The binder covers a surface of an ArsR family transcriptional regulator from Pseudomonadota where helices lie beside a small sheet. This patch offers hydrophobic side chains, exposed backbone groups and charges of both signs.

Target sequence: MNTTLTQTQAIDAAIASLDGAFFKALCEPPRVAVLKRVMQLGRADITEIAAELPQERSVVSRHLQVLLEAGIVRASKIGRQVFYEVDGPAIIQRLEAILHHTRMCCRG

The binder is a nanobody, with the starting sequence: QVQLQESGGGLVQPGGSLRLSCAASGFNFGRYIMSWVRQAPEKGLEWVSTINADGNDVYYKDSVKGRFTVSRDNAKNTLYLQMNSLKPEDAAQYYCARHGAGDDYDDDGYYDLRGQGTQVTVSS

Computed backbone of the complex, before any changes:
């Protein structure tokens, strides 16, 4: 079995690893403020997250949805409540993939 | 392009079994809490089961507990409902539903995506 990638395959993999959803999720200061709250609280429901933010609850909800879709936070149901937390392993895995494919495509 | 598609419904006798599937596409399925809900004629939408994004925690309506099993395969972007010991009162259109961000499961805002449904009929 040959595990060596062609240059075209390596370029395609590098570009795929730079999924725009991940980076776009981190580009808006109000959304980074929501992320910071989640990091500070560790695991929290939307009421706790929104409590010390200037945004209305519905805006915080939309930011959480973007962070969730991008794989930056995860949600879990415990009883009747939904809690959010930073998905550190998923973020690390994404960053490691980017680094790996960049090295394969773009020596440096 | 974001969609959910249910399948696996059909006609069974009381005591029979069915396995429902729900195929997800166009979104990061493994990030979302998912539910099965159902609607019988002349009734509103009824919650059946919920499963956490990683599949580790599951919740059931009391009337189906012990008979129904919800599961998911995040590698295949698929949600399942195994229904055993089916009763006439289980007959309904079954939908899989994606939870939107929020904390109210009984509001339309909690389910921000739902499929077309698949019909389960229980009769002799």
């Amino acid at each position: 079995m040959n595990t060596t990638l062609t240059q075209t395959q390596a370029i395609d993999a590098a570009i795929a690893s730079l999924d725009g959803a991940f980076f776009k999720a981190l580009c808006e200061p109000p959304r980074v403020a929501v992320l910071k709250r989640v990091m500070q609280l560790g695991r929290a429901d939307i009421t706790e997250i929104a409590a010390e933010l200037p945004q209305e609850r519905s805006v915080v909800s939309r930011h959480l949805q973007v962070l969730l879709e991008a794989g930056i936070v995860r949600a879990s149901k415990i009883g009747r409540q939904v809690f959010y937390e930073v998905d550190g392993p998923a973020i690390i895995q994404r960053l490691e993939a980017i680094l790996h494919h960049t090295r394969m495509c773009c020596r440096g | 392009q974001v969609q959910l598609q249910e399948s696996g419904g059909g006609l069974v006798q009381p005591g029979g079994s069915l396995r429902l599937s729900c195929a997800a596409s166009g979104f990061n399925f493994g990030r979302y809490i998912m539910s099965w809900v159902r609607q019988a004629p002349e009734k509103g939408l009824e919650w059946v089961s919920t499963i956490n994004a990683d599949g580790n925690d599951v919740y059931y309506k009391d009337s189906v507990k012990g008979r129904f099993t919800v599961s998911r395969d995040n590698a295949k972007n698929t949600l399942y409902l195994q229904m055993n010991s089916l009763k006439p009162e289980d007959a309904a259109q079954y939908y899989c539903a994606r939870h939107g961000a929020g904390d109210d499961y009984d509001d339309d805002g909690y389910y921000d995506l739902r499929g077309q449904g698949t019909q389960v009929t229980v009769s002799s």

Numbering is sequential along each chain and follows no antibody scheme. All structures and outcomes here come from computation, and none from measurement. Each variant is made from and compared with the template, the best design so far.

## Tyr32Phe and Gly102Phe

The variant changing tyrosine 32 and glycine 102 to phenylalanine is predicted to be a far weaker binder than the template. In CDR1, Tyr32 rests on target Leu68 and hydrogen-bonds to target Glu69, while in CDR3 the Gly102 backbone bonds to target Tyr84. The variant cannot be placed reliably on the target. The missing hydroxyl or the added bulk could be responsible, and neither substitution is kept.

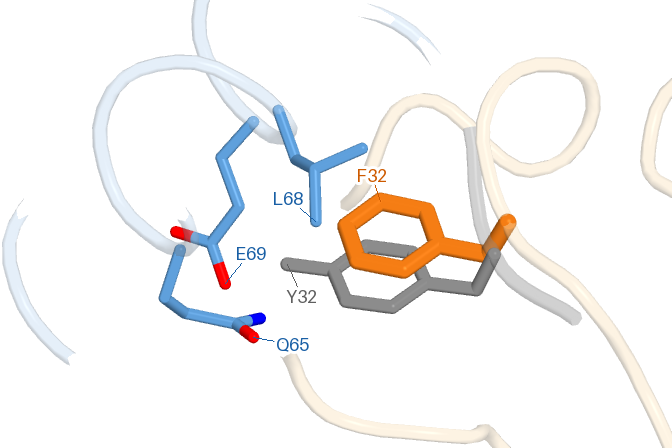
Tyr32Phe, with the old side chain gray, the new one orange, and target Gln65, Leu68 and Glu69 blue. Only one of the repeated predictions is pictured each time, with dashes for its possible hydrogen bonds; some don't hold up in repeat predictions, and the text doesn't count them.

## Asn52Gln and Asp103Asn

With asparagine 52 to glutamine and aspartate 103 to asparagine, the binder ranks above the template in predicted binding. Gln52 in CDR2 preserves the contacts with target Ser76 and Lys77. Asp103 has no stable partner, whereas Asn103 hydrogen-bonds to the target's Asp45 and Val82 backbone. A neutral amide plausibly approaches that aspartate more easily than another acid does. Both substitutions enter the template.

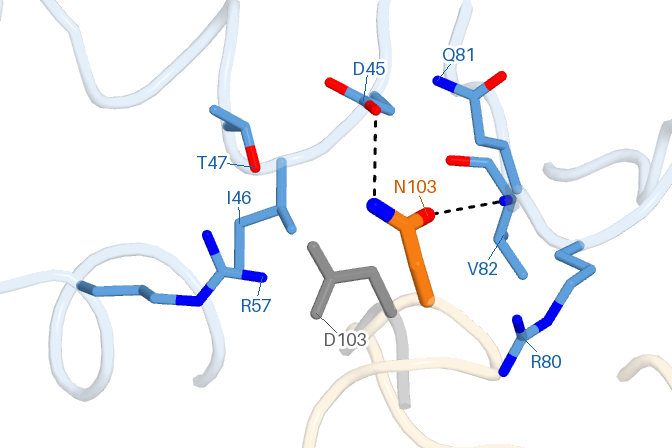
Asp103Asn with target residues including Asp45, Gln81 and Val82.

## Arg31Asn and Tyr110Asp

The variant taking arginine 31 to asparagine and tyrosine 110 to aspartate shows much poorer computed binding. Arg31 hydrogen-bonds to the target backbone at Leu68 and Val73 and forms a salt bridge with target Asp87. Tyr110 lies against target Lys77 and hydrogen-bonds to it. The shorter replacements probably cannot reach these partners, but no dependable complex emerges to show this. The template stays.

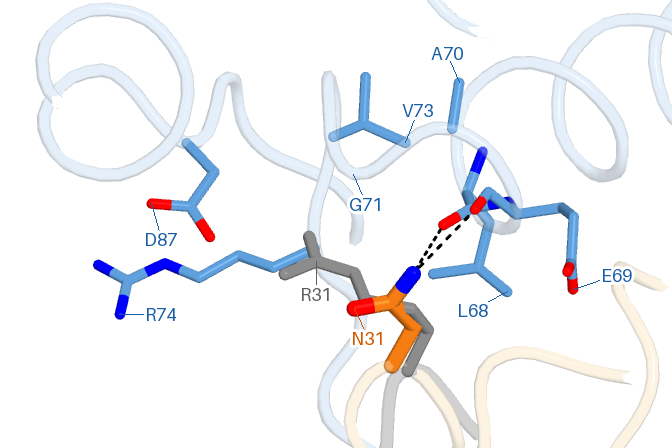
Arg31Asn near target Leu68, Val73 and Asp87.

## His99Gln and Gly102Leu

Changing histidine 99 to glutamine and glycine 102 to leucine brings a predicted gain in complex formation. His99 only leans on target Lys77, while Gln99 also hydrogen-bonds to it and reaches target Val82. An amide oxygen is a good acceptor for lysine. Gly102 by now merely grazes the target, whereas Leu102 fits against target Ser61. Either substitution could supply the gain, and both are carried forward.

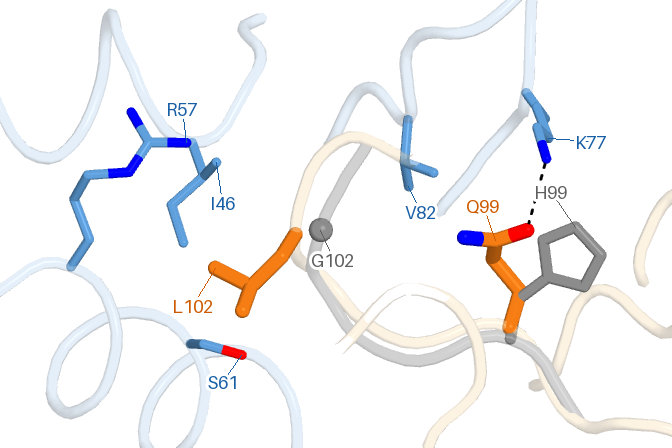
His99Gln and Gly102Leu with target Arg57, Ser61, Lys77 and Val82.

## Arg31Leu and Asp104Glu

The modelled outcome of arginine 31 to leucine and aspartate 104 to glutamate is no real change in binding. Leu31 gives up arginine's polar bonds but sits against target Leu68 and Glu69. Glu104 loses the salt bridge to target Arg80. Hydrophobic packing, along with new contacts from binder Asn28 and Ala101, may compensate. The template is unchanged.

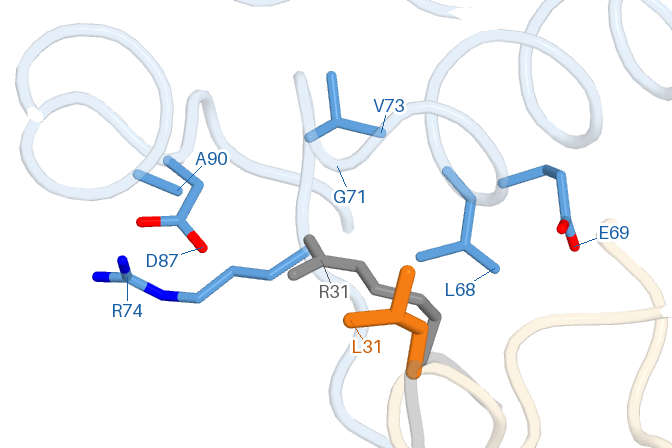
Arg31Leu beside target Leu68, Glu69 and Asp87.

## Asp112Thr

The aspartate 112 to threonine variant is predicted to bind far more weakly than the template, and is dropped. Asp112 only brushes target Gln65, yet the variant has no reliable binding position. So slight a contact does not explain the loss, though the aspartate may help shape CDR3.

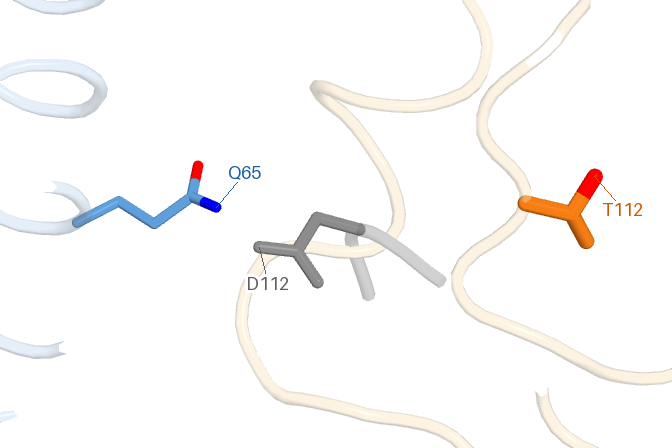
Asp112Thr laid onto the template's pose, near target Gln65.

## Asn28Asp

With asparagine 28 to aspartate, the binder ranks far below the template in expected binding. Asn28 hydrogen-bonds to target Glu69 through both backbone and side chain. Asp28 retains only the backbone bond and puts a negative charge near that glutamate. Repulsion and the lost donor probably act together, and Asn28 stays.

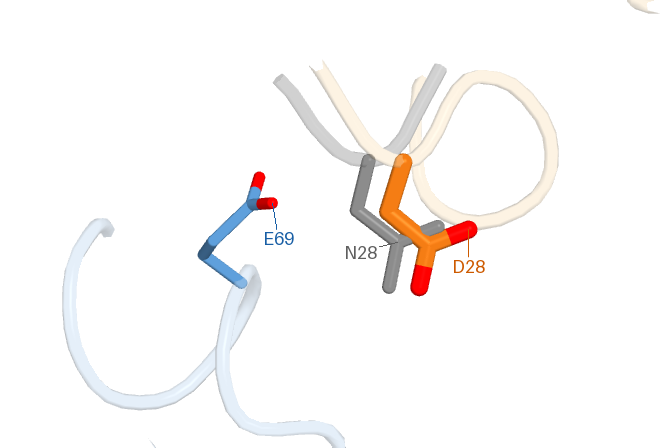
Asn28Asp next to target Glu69.

## Gln99Gly

The glutamine 99 to glycine variant shows much poorer predicted binding. Glycine removes the side chain that bonds to target Lys77 and touches target Val82, and no trustworthy complex results. Added flexibility at the base of CDR3 may also matter. Gln99 is retained.

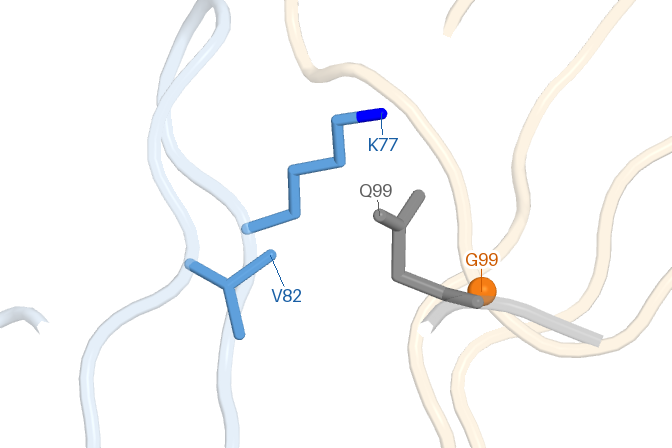
Gln99Gly laid onto the template's pose, with target Lys77 and Val82.

## Asp107Asn

Changing aspartate 107 to asparagine makes no real difference to modelled complex formation. Neither residue holds a steady contact with the target, which suggests that this charge is dispensable. The substitution is not adopted.

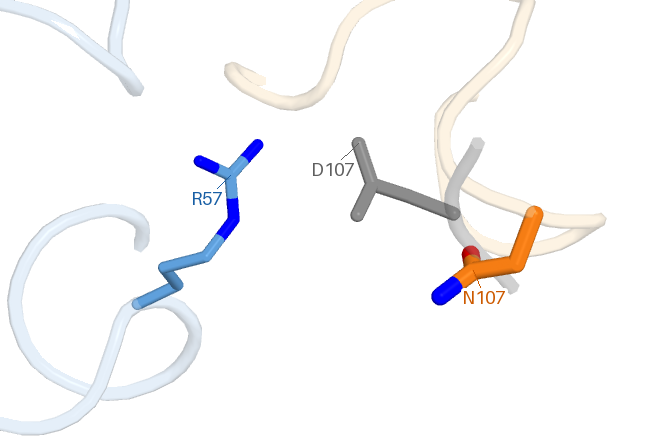
Asp107Asn with target Arg57.

## Asn56Gly

The predicted outcome of asparagine 56 to glycine is a gain in binding. Neither residue engages the target. Elsewhere, binder Tyr59 gains a hydrogen bond to the target Lys77 backbone, and binder Ala101 meets target Leu64. These contacts also appear with Asp107Asn to no benefit, so they cannot alone explain the gain. Glycine may ease the turn of CDR2, and it joins the template.

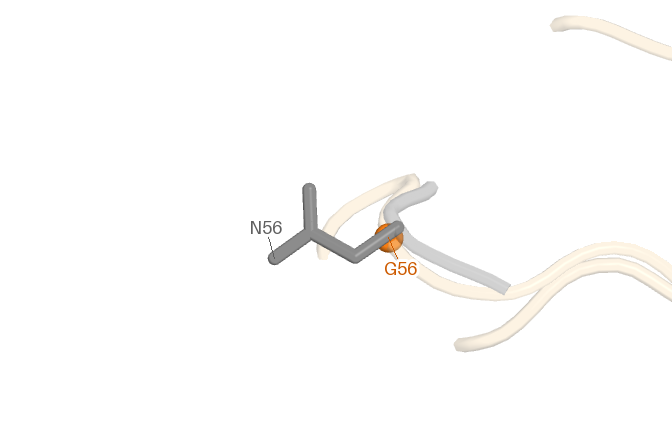
Asn56Gly, with no target residue close enough to draw.

## Tyr110Asp

The tyrosine 110 to aspartate variant is computed to be a weaker binder than the template. Tyr110 hydrogen-bonds to the target's Lys77 and Arg80 backbone, while Asp110 finds no lasting partner. An acid might seem suited to these basic residues, but it apparently lacks tyrosine's reach. Tyr110 stays.

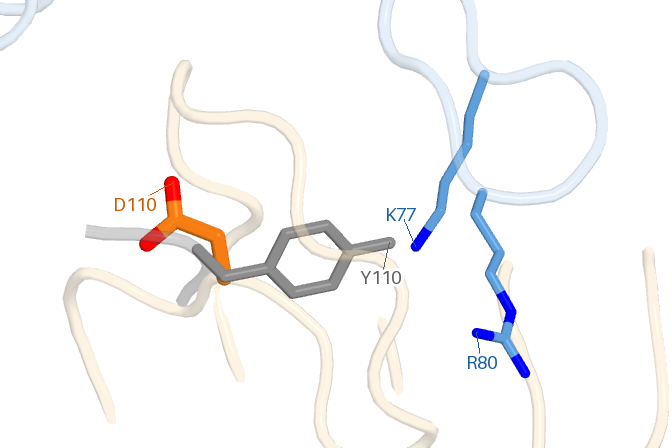
Tyr110Asp with target Lys77 and Arg80.

## Gly109Pro

With glycine 109 to proline, the binder ranks alongside the template in predicted binding. Neither residue makes a stable target contact, and the loop seems to tolerate proline's rigidity. A salt bridge appears between binder Asp104 and target Lys77 without evident benefit. The template keeps glycine.

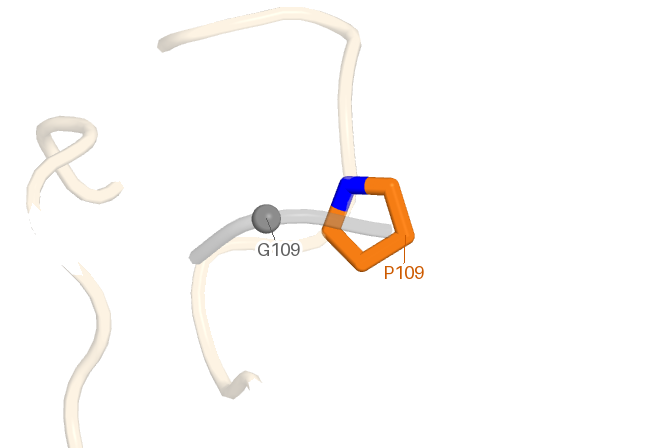
Gly109Pro, with no target residue within drawing range.

## Arg31Tyr and Ser35Gln

The variant changing arginine 31 to tyrosine and serine 35 to glutamine shows far poorer modelled binding. Tyrosine cannot reproduce the salt bridge to target Asp87, although the Leu31 variant manages without it. The rigid ring may fit badly, or glutamine may crowd a site where serine just skims target Lys77. With no credible placement on the target, the cause stays open, and both are discarded.

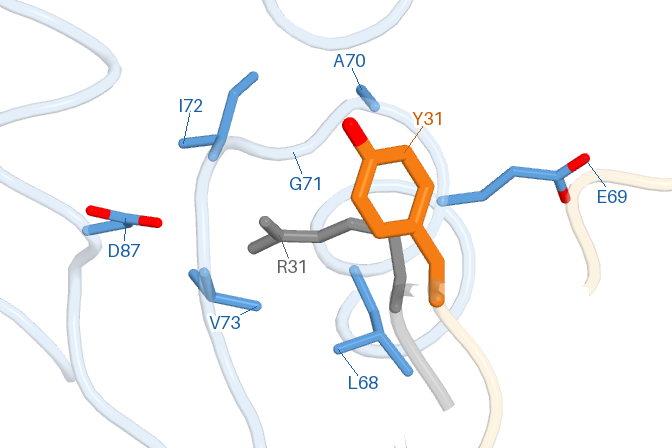
Arg31Tyr near target Leu68, Gly71, Val73 and Asp87.

## Gln52Asn

Returning glutamine 52 to asparagine causes a large predicted loss in complex formation. Both amides hydrogen-bond to the target Lys77 backbone, but packing moves from target Ser76 to Lys77. Glutamine's extra length may allow better geometry, though this modest shift hardly explains so large an effect. Gln52 stays.

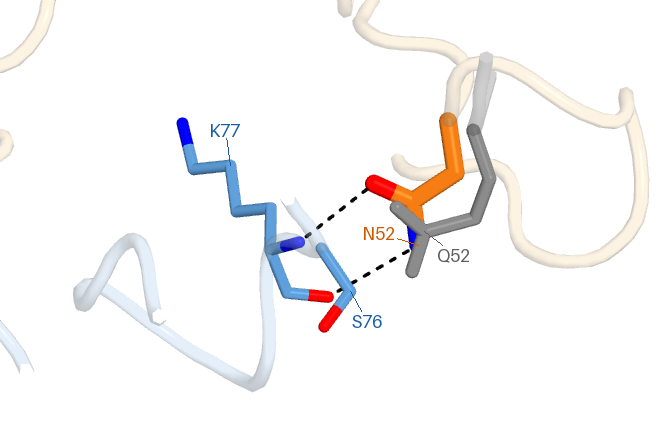
Gln52Asn beside target Ser76 and Lys77.

## Asp108Glu and Tyr110Asp

The computed outcome of aspartate 108 to glutamate and tyrosine 110 to aspartate is no real change in binding. Tyr110's hydrogen bonds vanish again, and neither new residue steadily contacts the target. However, binder Asp104 and Asp107 form salt bridges with target Lys77 and Arg80, respectively. Glu108 may therefore offset the loss indirectly, by rearranging the loop. The pair is not kept.

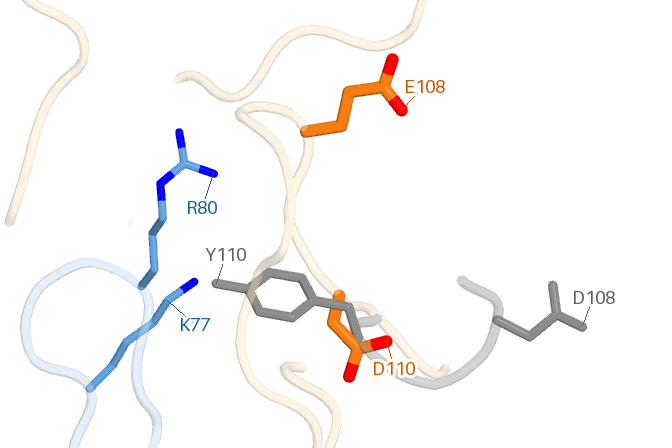
Asp108Glu and Tyr110Asp with target Lys77 and Arg80.

## Asn103Ser

The asparagine 103 to serine variant is expected to be a weaker binder than the template. In this template, Asn103 rests on target Ile46 and hydrogen-bonds to target Thr47 and Arg57. Ser103 only touches target Val82, probably because it is too short to span those polar partners. Asn103 is retained.

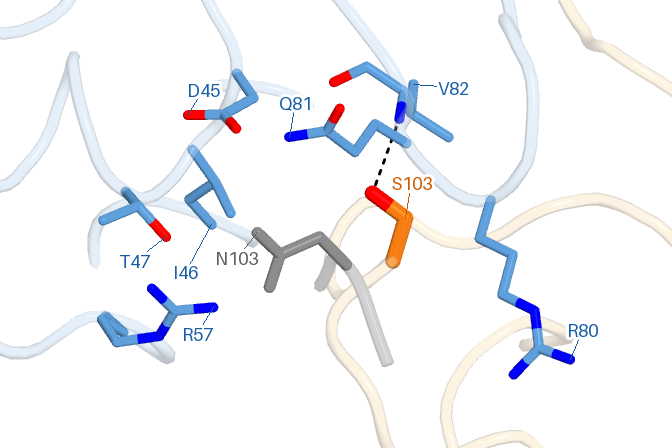
Asn103Ser among target Ile46, Thr47, Arg57 and Val82.

## The resulting design

The best design carries Asn52Gln, Asn56Gly, His99Gln, Gly102Leu and Asp103Asn. It is predicted to bind far better than the starting nanobody, with a confidently modelled interface.

Final sequence: QVQLQESGGGLVQPGGSLRLSCAASGFNFGRYIMSWVRQAPEKGLEWVSTIQADGGDVYYKDSVKGRFTVSRDNAKNTLYLQMNSLKPEDAAQYYCARQGALNDYDDDGYYDLRGQGTQVTVSS

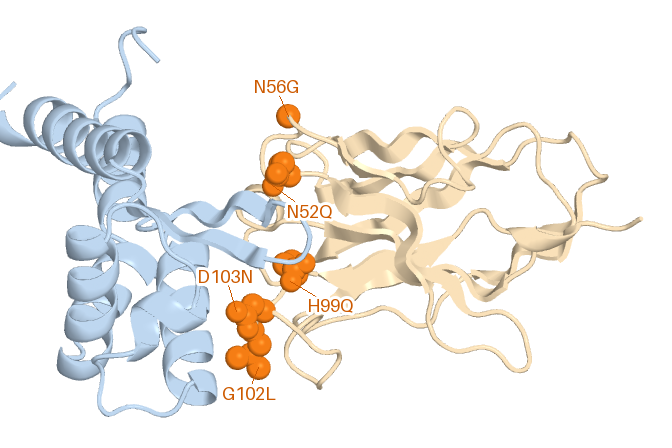
The final complex, with the target pale blue, the binder pale orange and the substituted side chains as orange spheres.

The predictions favor a binder that surrounds target Lys77 with neutral hydrogen-bonding groups: Gln99 and Tyr110 for its side chain, Gln52 and Tyr59 for its backbone. Around target Leu68 and Glu69, they favor an amide at binder position 28, tyrosine at 32 and arginine at 31, where leucine also appears tolerable. In the binder's CDR3, Ala101 and Leu102 supply nonpolar packing, Asn103 an amide for target Thr47 and Arg57, and Asp104 a countercharge for target Arg80.

Binder Gly56 and Asp112 are preferred despite little or no direct contact. The predictions argue against placing an acid beside target Glu69, and against shortening the binder's side chains at 52, 99, 103 or, without a compensating change, 110.